# Editing a nanobody against the Fe/S biogenesis protein NfuA

The site on bacterial NfuA posed a mixed chemical problem. Its helices placed aromatic and aliphatic side chains right beside glutamates and a lysine, so a binder had to cover greasy surface while accommodating charges of both signs. The effects on binding described here are computational judgments of predicted structures, and neither structures nor outcomes were measured.

Target sequence: MAKDALAEFIVRQLRTIVQPESDVELLDVEGGVARILYRRGYNPECPECVMSADDLRAYLLELFAEKAPHIRDVQLDVVEQGQPAS

Starting nanobody: QVQLQESGGGLVQPGGSLRLSCAASGDFDSIFIKGWYRQSPGKQRELVATILKSGRSHHVYSVKGRFTISRENAKNAWYLQMNSLKPEDTGVYYCHAILDDFSDSWGQGTQVTVSS

The two are predicted to dock like this:
Amino acid sequence: MAKDALAEFIVRQLRTIVQPESDVELLDVEGGVARILYRRGYNPECPECVMSADDLRAYLLELFAEKAPHIRDVQLDVVEQGQPAS
Amino acid sequence: QVQLQESGGGLVQPGGSLRLSCAASGDFDSIFIKGWYRQSPGKQRELVATILKSGRSHHVYSVKGRFTISRENAKNAWYLQMNSLKPEDTGVYYCHAILDDFSDSWGQGTQVTVSS
């Protein structure tokens, strides 16, 4: 089975960081690109505390560069799960 | 294999400050992600902050702006500066490391008590 154990491990660390408001899931690794689903939640007490997609991508790229360098890029699919702000 | 030991806990009044230190021994070059967790009485252990080798860090909502994680790459140590402490911050604080082999390492914990 050609699963990417390093990518799964790294994504699991990000899940810990973004929960409970948000979730992160590894969809696929192909051609050195990790496709990742970011279910970005909402925190009414601190909207800015919810990690932005840009910050999540930067965090992932740093971890991949260090421990899974065969993954050279991250493709984020972002689903906003919060209420649209006025 | 890595062993972690926390220090710097104690009793402090609300609004006070403490600085926690985590000392790593053993194969500390294998540490991938450094962090701090805490456990309040009757609750599950929760993340407080993480820091990467580059210095990129993350702090949870409840401590953002009050706590700062830092590290010394030349040493086997990282720190949690805790300012503006509240009674809600009372708990056991654990340093935590994720290693290159996917294993976790935890300290034994240091008590922080913020008296009301």

Residues are numbered sequentially along each chain, not by an antibody scheme. Each design was made from, and compared with, the working design, meaning the best one up to that point. At first this was the starting nanobody.

## Design 1: K53S and H58Y

Both edits fell in CDR2, where K53 formed a salt bridge with the target's E66 and H58 rested against the target's I17 and M51. Predicted affinity was lower. The variant could not be placed reliably, so the cost could not be divided between the lost charge and the larger ring.

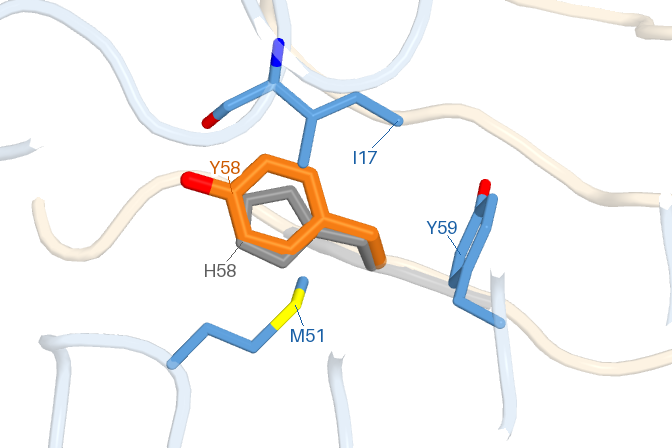
H58Y, laid onto the earlier design's pose, near target I17, M51 and Y59, with the old side chain gray, the new one orange and target residues blue. Here and below, any dashes link polar atoms that lie close in one sampled model; some don't hold up in repeat predictions, and the text doesn't count them.

## Design 2: S54N

S54 in CDR2 hydrogen-bonded to the target's E62 through both its backbone and its hydroxyl. Replacing it with asparagine was expected to reduce affinity sharply. No trustworthy pose emerged, but a short hydroxyl may suit this carboxylate at a distance that a longer side chain cannot match.

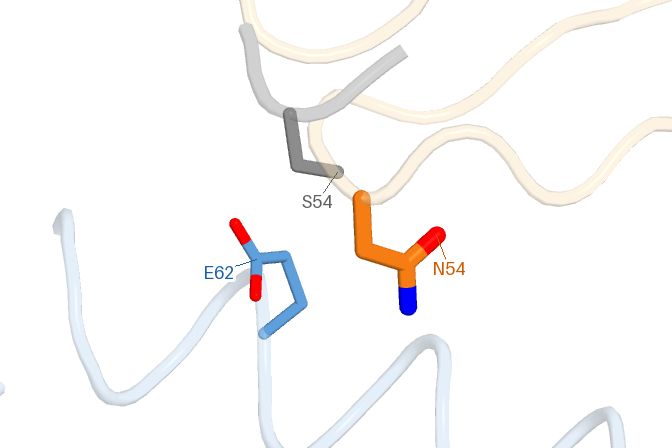
S54N beside target E62.

## Design 3: H58M

Here H58 alone was changed, putting a flexible methionine where the ring had met the target's I17 and M51. Predicted affinity fell, and the binding mode was uncertain. Those neighbors are hydrophobic, so the result suggested that histidine's shape or polarity mattered beyond simple greasiness.

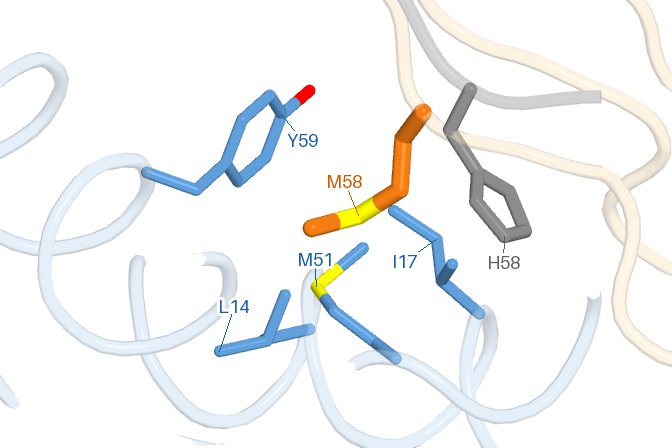
H58M among target L14, I17, M51 and Y59.

## Design 4: R56L

R56 in CDR2 lay along the target's A58 and Y59 and made a salt bridge to its E62. With leucine there, predicted affinity was lower. Leucine cannot pair with a carboxylate, but without a dependable pose that remained only a possible explanation.

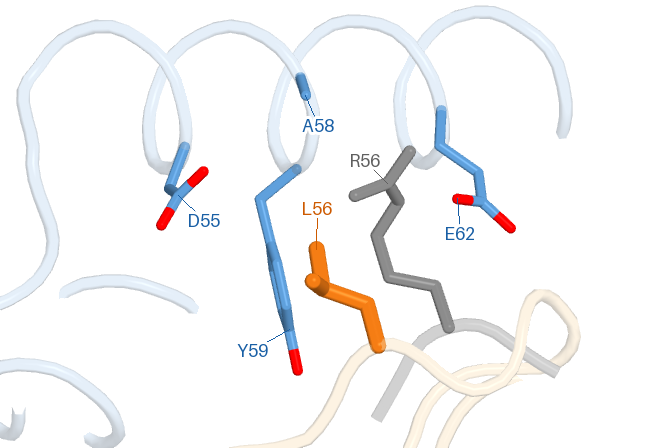
R56L with target D55, A58, Y59 and E62.

## Design 5: L52A and R56W

L52 in CDR2 nestled against the target's Y59, E62 and L63, and R56 supplied the neighboring salt bridge to E62. Together, the two replacements gave much lower predicted affinity. The complex was not modelled with confidence. Alanine could have left a cavity and tryptophan could have crowded the helix, but neither effect was isolated.

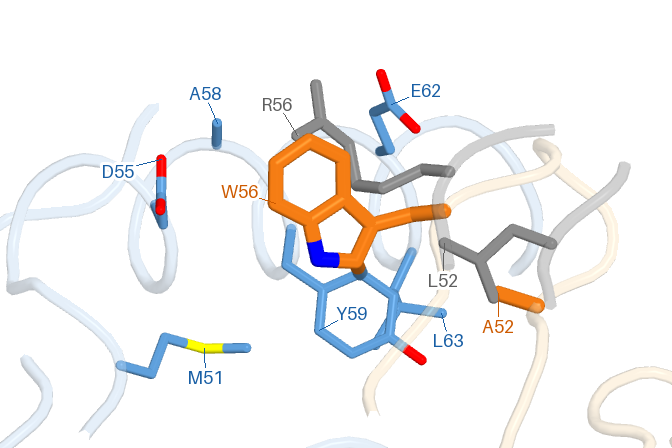
R56W and L52A with target M51, D55, A58, Y59, E62 and L63.

## Design 6: T50Q

T50 in CDR2 made a hydrogen bond to the target's Y59. Lengthening it to glutamine was expected to reduce affinity. Q50 only grazed target I17 and Y59, and the hydrogen bond was gone. The binder's H58 gained contact with Y59, but its I33 left target Q13, its R56 left A58, and its Y61 lost a hydrogen bond to E45. Glutamine was probably too long to reproduce threonine's geometry.

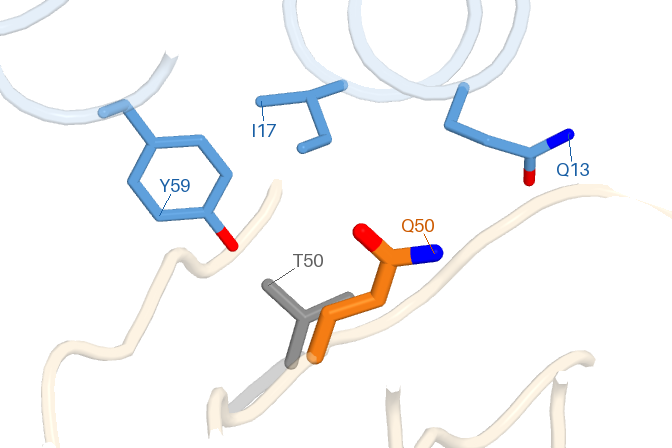
T50Q near target Q13, I17 and Y59.

## Design 7: F32L

F32 in CDR1 touched the target's F9, L63, E66 and K67, a patch where hydrophobic and charged residues meet. With leucine in its place, predicted affinity was higher, and this became the working design.

L32 kept contact with target E66 and K67. Elsewhere, the binder's T50 reached target I17, while its Y61 lost the hydrogen bond to E45. The contacts did not clearly explain the gain, though a smaller hydrophobe may have let the nanobody settle more comfortably.

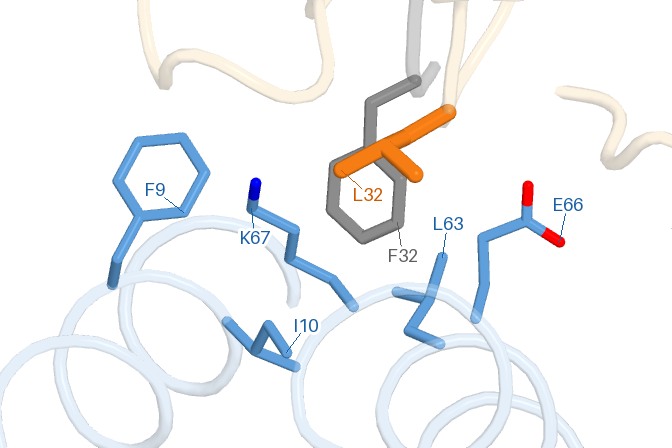
F32L with target F9, I10, L63, E66 and K67.

## Design 8: I33D and L52F

I33 in CDR1 contacted the target's Q13 and L63, and L52 met L63 as well as Y59 and E62. The paired edits lowered predicted affinity greatly and left no reliable pose. Burying a carboxylate beside leucine is usually costly, and phenylalanine might not have fitted at position 52. Either could have been responsible.

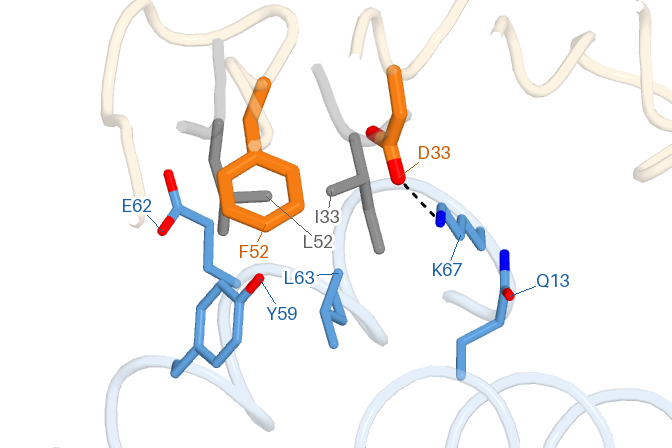
L52F and I33D with target Q13, Y59, E62, L63 and K67.

## Design 9: L52S

This edit changed only L52, exchanging the leucine that covered target Y59, E62 and L63 for a small polar residue. A large drop in affinity was predicted. The pose was again unresolved, but the single edit implicated position 52 directly. Alongside the alanine and phenylalanine designs, it suggested a need for a hydrophobe of about leucine's size.

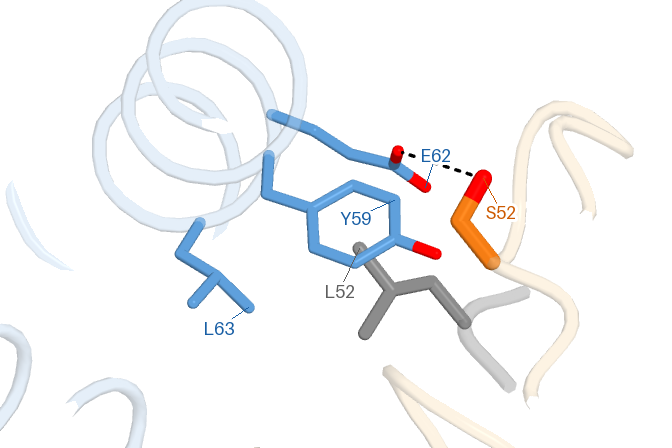
L52S facing target Y59, E62 and L63.

## Design 10: I98V and D101E

In CDR3, I98 touched the target's F9 and Q13, whereas D101 had no consistent partner. The two conservative edits were expected to enhance affinity, and both joined F32L in the working design.

V98 retained target F9 but gave up Q13, and the longer E101 now reached F9 too. The binder's L99 gained a backbone hydrogen bond to target K67, and its L32 contacted L63. Meanwhile, the binder's D100 drew away from K67 and its F102 left L6 and F9. CDR3 seemed to have found a better seat around F9, although neither edit could be credited alone.

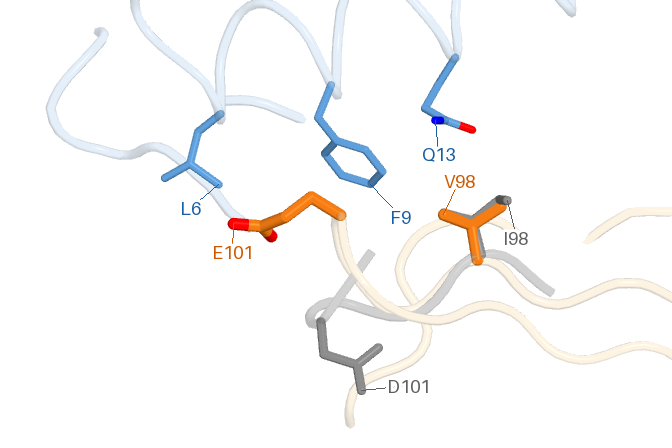
I98V and D101E near target L6, F9 and Q13.

## Design 11: L99F

L99 in CDR3 engaged the target only through its backbone hydrogen bond to K67. Phenylalanine left predicted affinity essentially unchanged, and the edit was not kept. F99 made the same bond and added no contact, as one would expect if the side chain pointed away from the target.

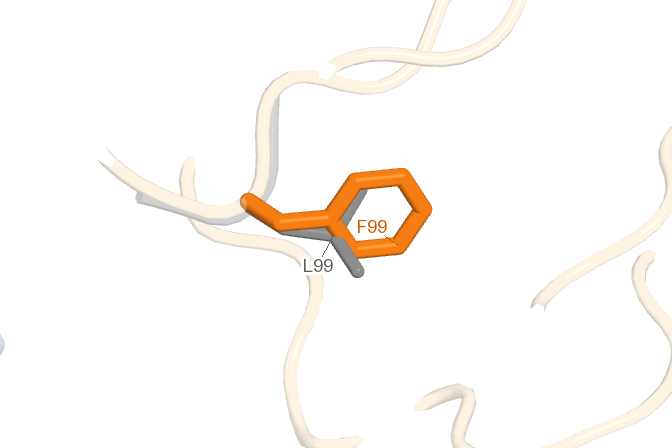
L99F, with no target residue near enough to be drawn.

## Design 12: R56K

Lysine replaced the arginine that lay against target A58 and Y59 and paired with E62. Predicted affinity stayed about level, so the working design kept R56. K56 preserved all of those interactions, and the binder's H58 added a backbone hydrogen bond with target Y59. Arginine's guanidinium group apparently offered nothing special here.

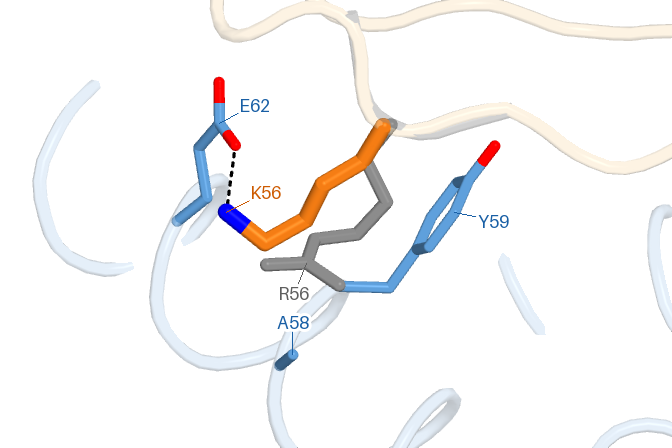
R56K with target A58, Y59 and E62.

## Design 13: S57R and D100Q

Both residues were marginal contacts: S57 in CDR2 brushed the target's Y59, and D100 in CDR3 brushed its F9 and K67. Predicted affinity was far lower for the pair.

R57 found no stable partner, while Q100 lay against target K67 and made a backbone hydrogen bond to it. The binder's V98 regained Q13 and its F102 regained L6 and F9, but its L32 and E101 lost F9 and its L99 lost the bond to K67. This partial return to the earlier CDR3 arrangement may have contributed, though the two edits were not separated.

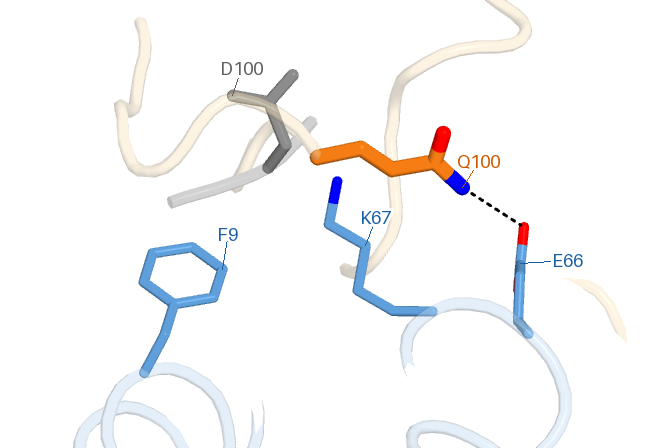
D100Q with target F9, E66 and K67.

## Design 14: R56L

R56L was now made in the working design carrying F32L, I98V and D101E, where R56 still contacted target A58 and Y59 and paired with E62. This time predicted affinity hardly moved, and arginine was retained.

L56 kept A58 and Y59 without the salt bridge. The binder's K53 and H58 gained backbone hydrogen bonds with target E62 and Y59, respectively, while its L99 lost the one to K67. Set against design 4, this suggested that the value of the salt bridge depended on the rest of the interface.

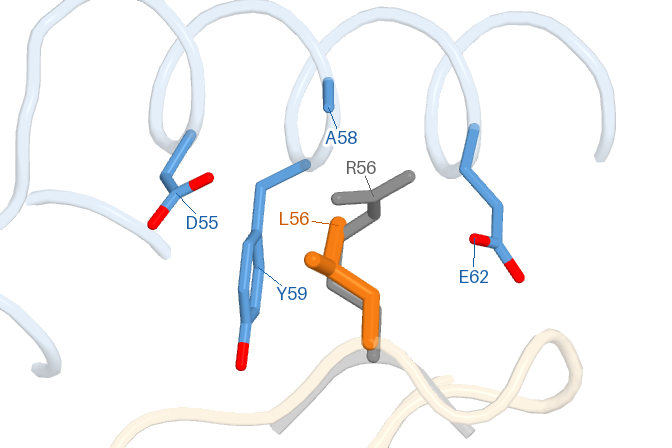
R56L near target D55, A58, Y59 and E62.

## Design 15: S54H and E101V

S54 held the target's E62 by backbone and side chain, and E101 leaned on the target's F9. Changing both was expected to reduce affinity. V101 still touched F9. H54 kept the backbone bond and rested against E62, but made no side-chain hydrogen bond. That loss was a plausible cause, though a contribution from valine could not be excluded.

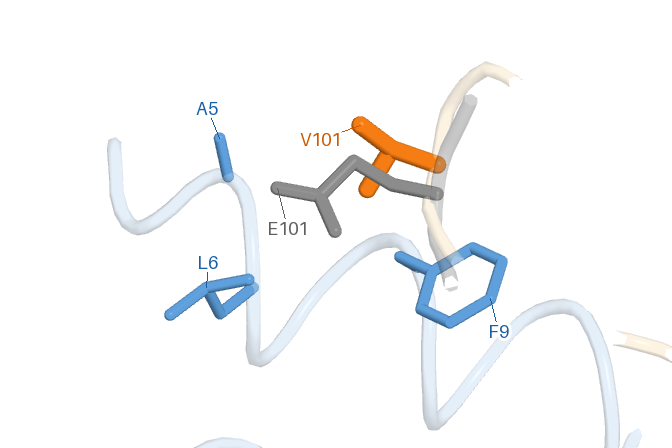
E101V near target A5, L6 and F9.

## Design 16: S54R and R56K

These edits changed two residues that gripped the target's E62, S54 by hydrogen bonds and R56 by a salt bridge. Predicted affinity declined. R54 kept the backbone bond and touched E62 without forming a salt bridge. K56 stayed on target A58 and Y59 but paired with D55 instead. Because R56K alone had been neutral, S54R was the likelier culprit, perhaps both removing the hydroxyl and diverting the lysine.

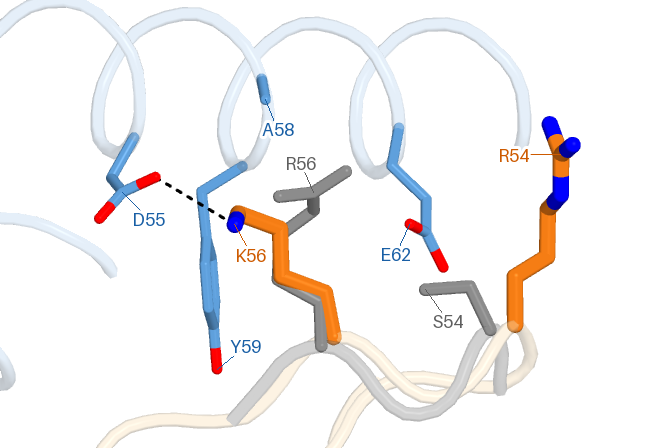
R56K and S54R with target D55, A58, Y59 and E62.

## Design 17: L32F

In the working design, L32 contacted the target's F9, L63, E66 and K67. Restoring the original phenylalanine gave lower predicted affinity. F32 touched all of these and target I10 too, but the binder's T50 lost I17 and its S54 lost the backbone bond to E62. In keeping with design 7, the larger ring seemed to make local contact at the expense of CDR2's fit.

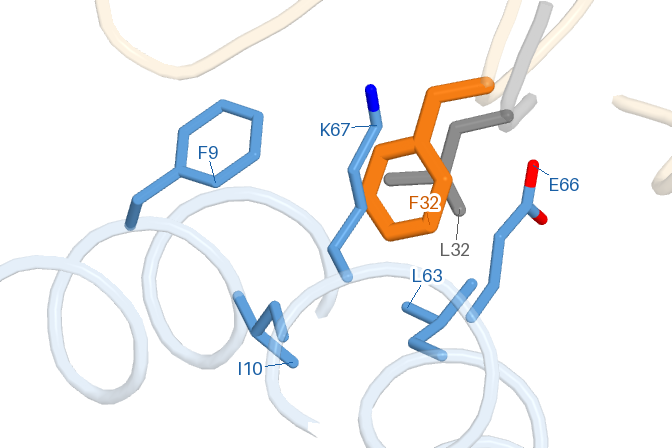
L32F among target F9, I10, L63, E66 and K67.

## Design 18: L32E and K53N

L32 covered target F9, L63, E66 and K67, and K53 formed the salt bridge to E66. The two edits were expected to reduce affinity substantially.

The pose shifted. E32 touched target Q13 and paired with K67, but sat close to the like-charged E66, while N53 had no lasting contact. The binder's T50 and H58 gained hydrogen bonds to target Y59, and H58 another to D55, yet its L47 and T50 lost I17 and its L52 lost L63. New polar bonds apparently could not offset the lost packing and the unpartnered E66, though each edit's share was unknown.

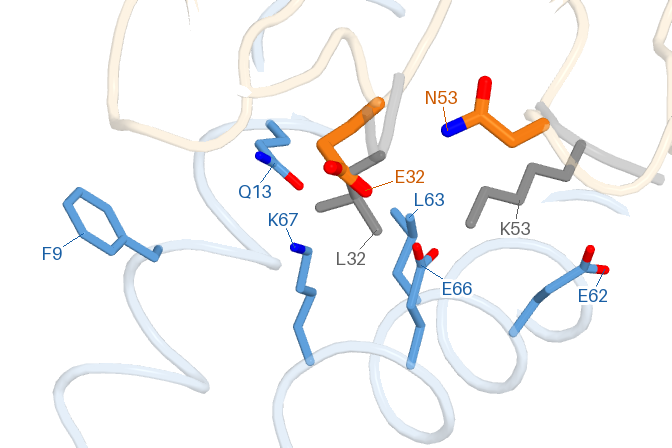
L32E and K53N with target F9, Q13, E62, L63, E66 and K67.

## The final design

The best design overall was design 10, carrying F32L, I98V and D101E. Its interface was modelled with confidence, and its predicted affinity was much higher than that of the starting nanobody.

Final sequence: QVQLQESGGGLVQPGGSLRLSCAASGDFDSILIKGWYRQSPGKQRELVATILKSGRSHHVYSVKGRFTISRENAKNAWYLQMNSLKPEDTGVYYCHAVLDEFSDSWGQGTQVTVSS

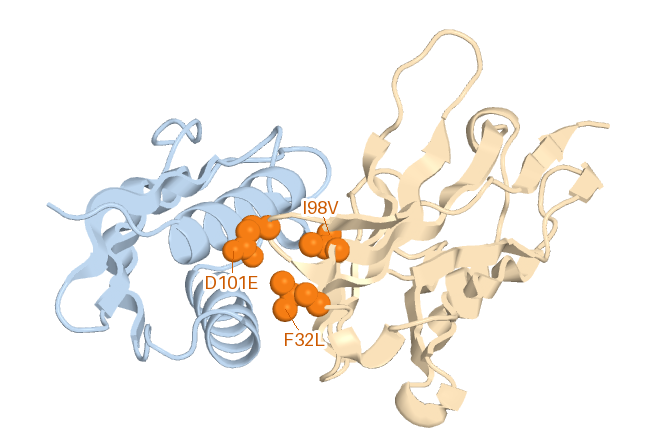
The final complex, with the target pale blue, the binder pale orange and the side chains that differ from the start as orange spheres.

## What this target wants from a binder

The predictions favored medium-sized hydrophobes around the target's L63: leucine at binder positions 32 and 52, with I33 alongside. Phenylalanine at 32 and serine at 52 were disfavored, as were designs that put an acid at 32 or 33.

In CDR2, they favored short hydroxyl side chains, with T50 bonding to target Y59 and S54 to target E62. Every design that lengthened either had lower predicted affinity. Histidine was preferred at binder position 58, against target I17 and M51. K53 paired with target E66 and appeared worth keeping, though it was never changed alone. Position 56 was more forgiving, accepting lysine or leucine once the other edits were in place.

In CDR3, the predictions favored V98 and E101 together against target F9, with the backbone of position 99 bonding to target K67 whether it carried leucine or phenylalanine. Combining S57R with D100Q was strongly disfavored. The framework's L47, Y61 and K64 completed the modelled interface at target I17, E45 and C49, but went untested. Overall, the predictions favored side chains of the right size over added bulk.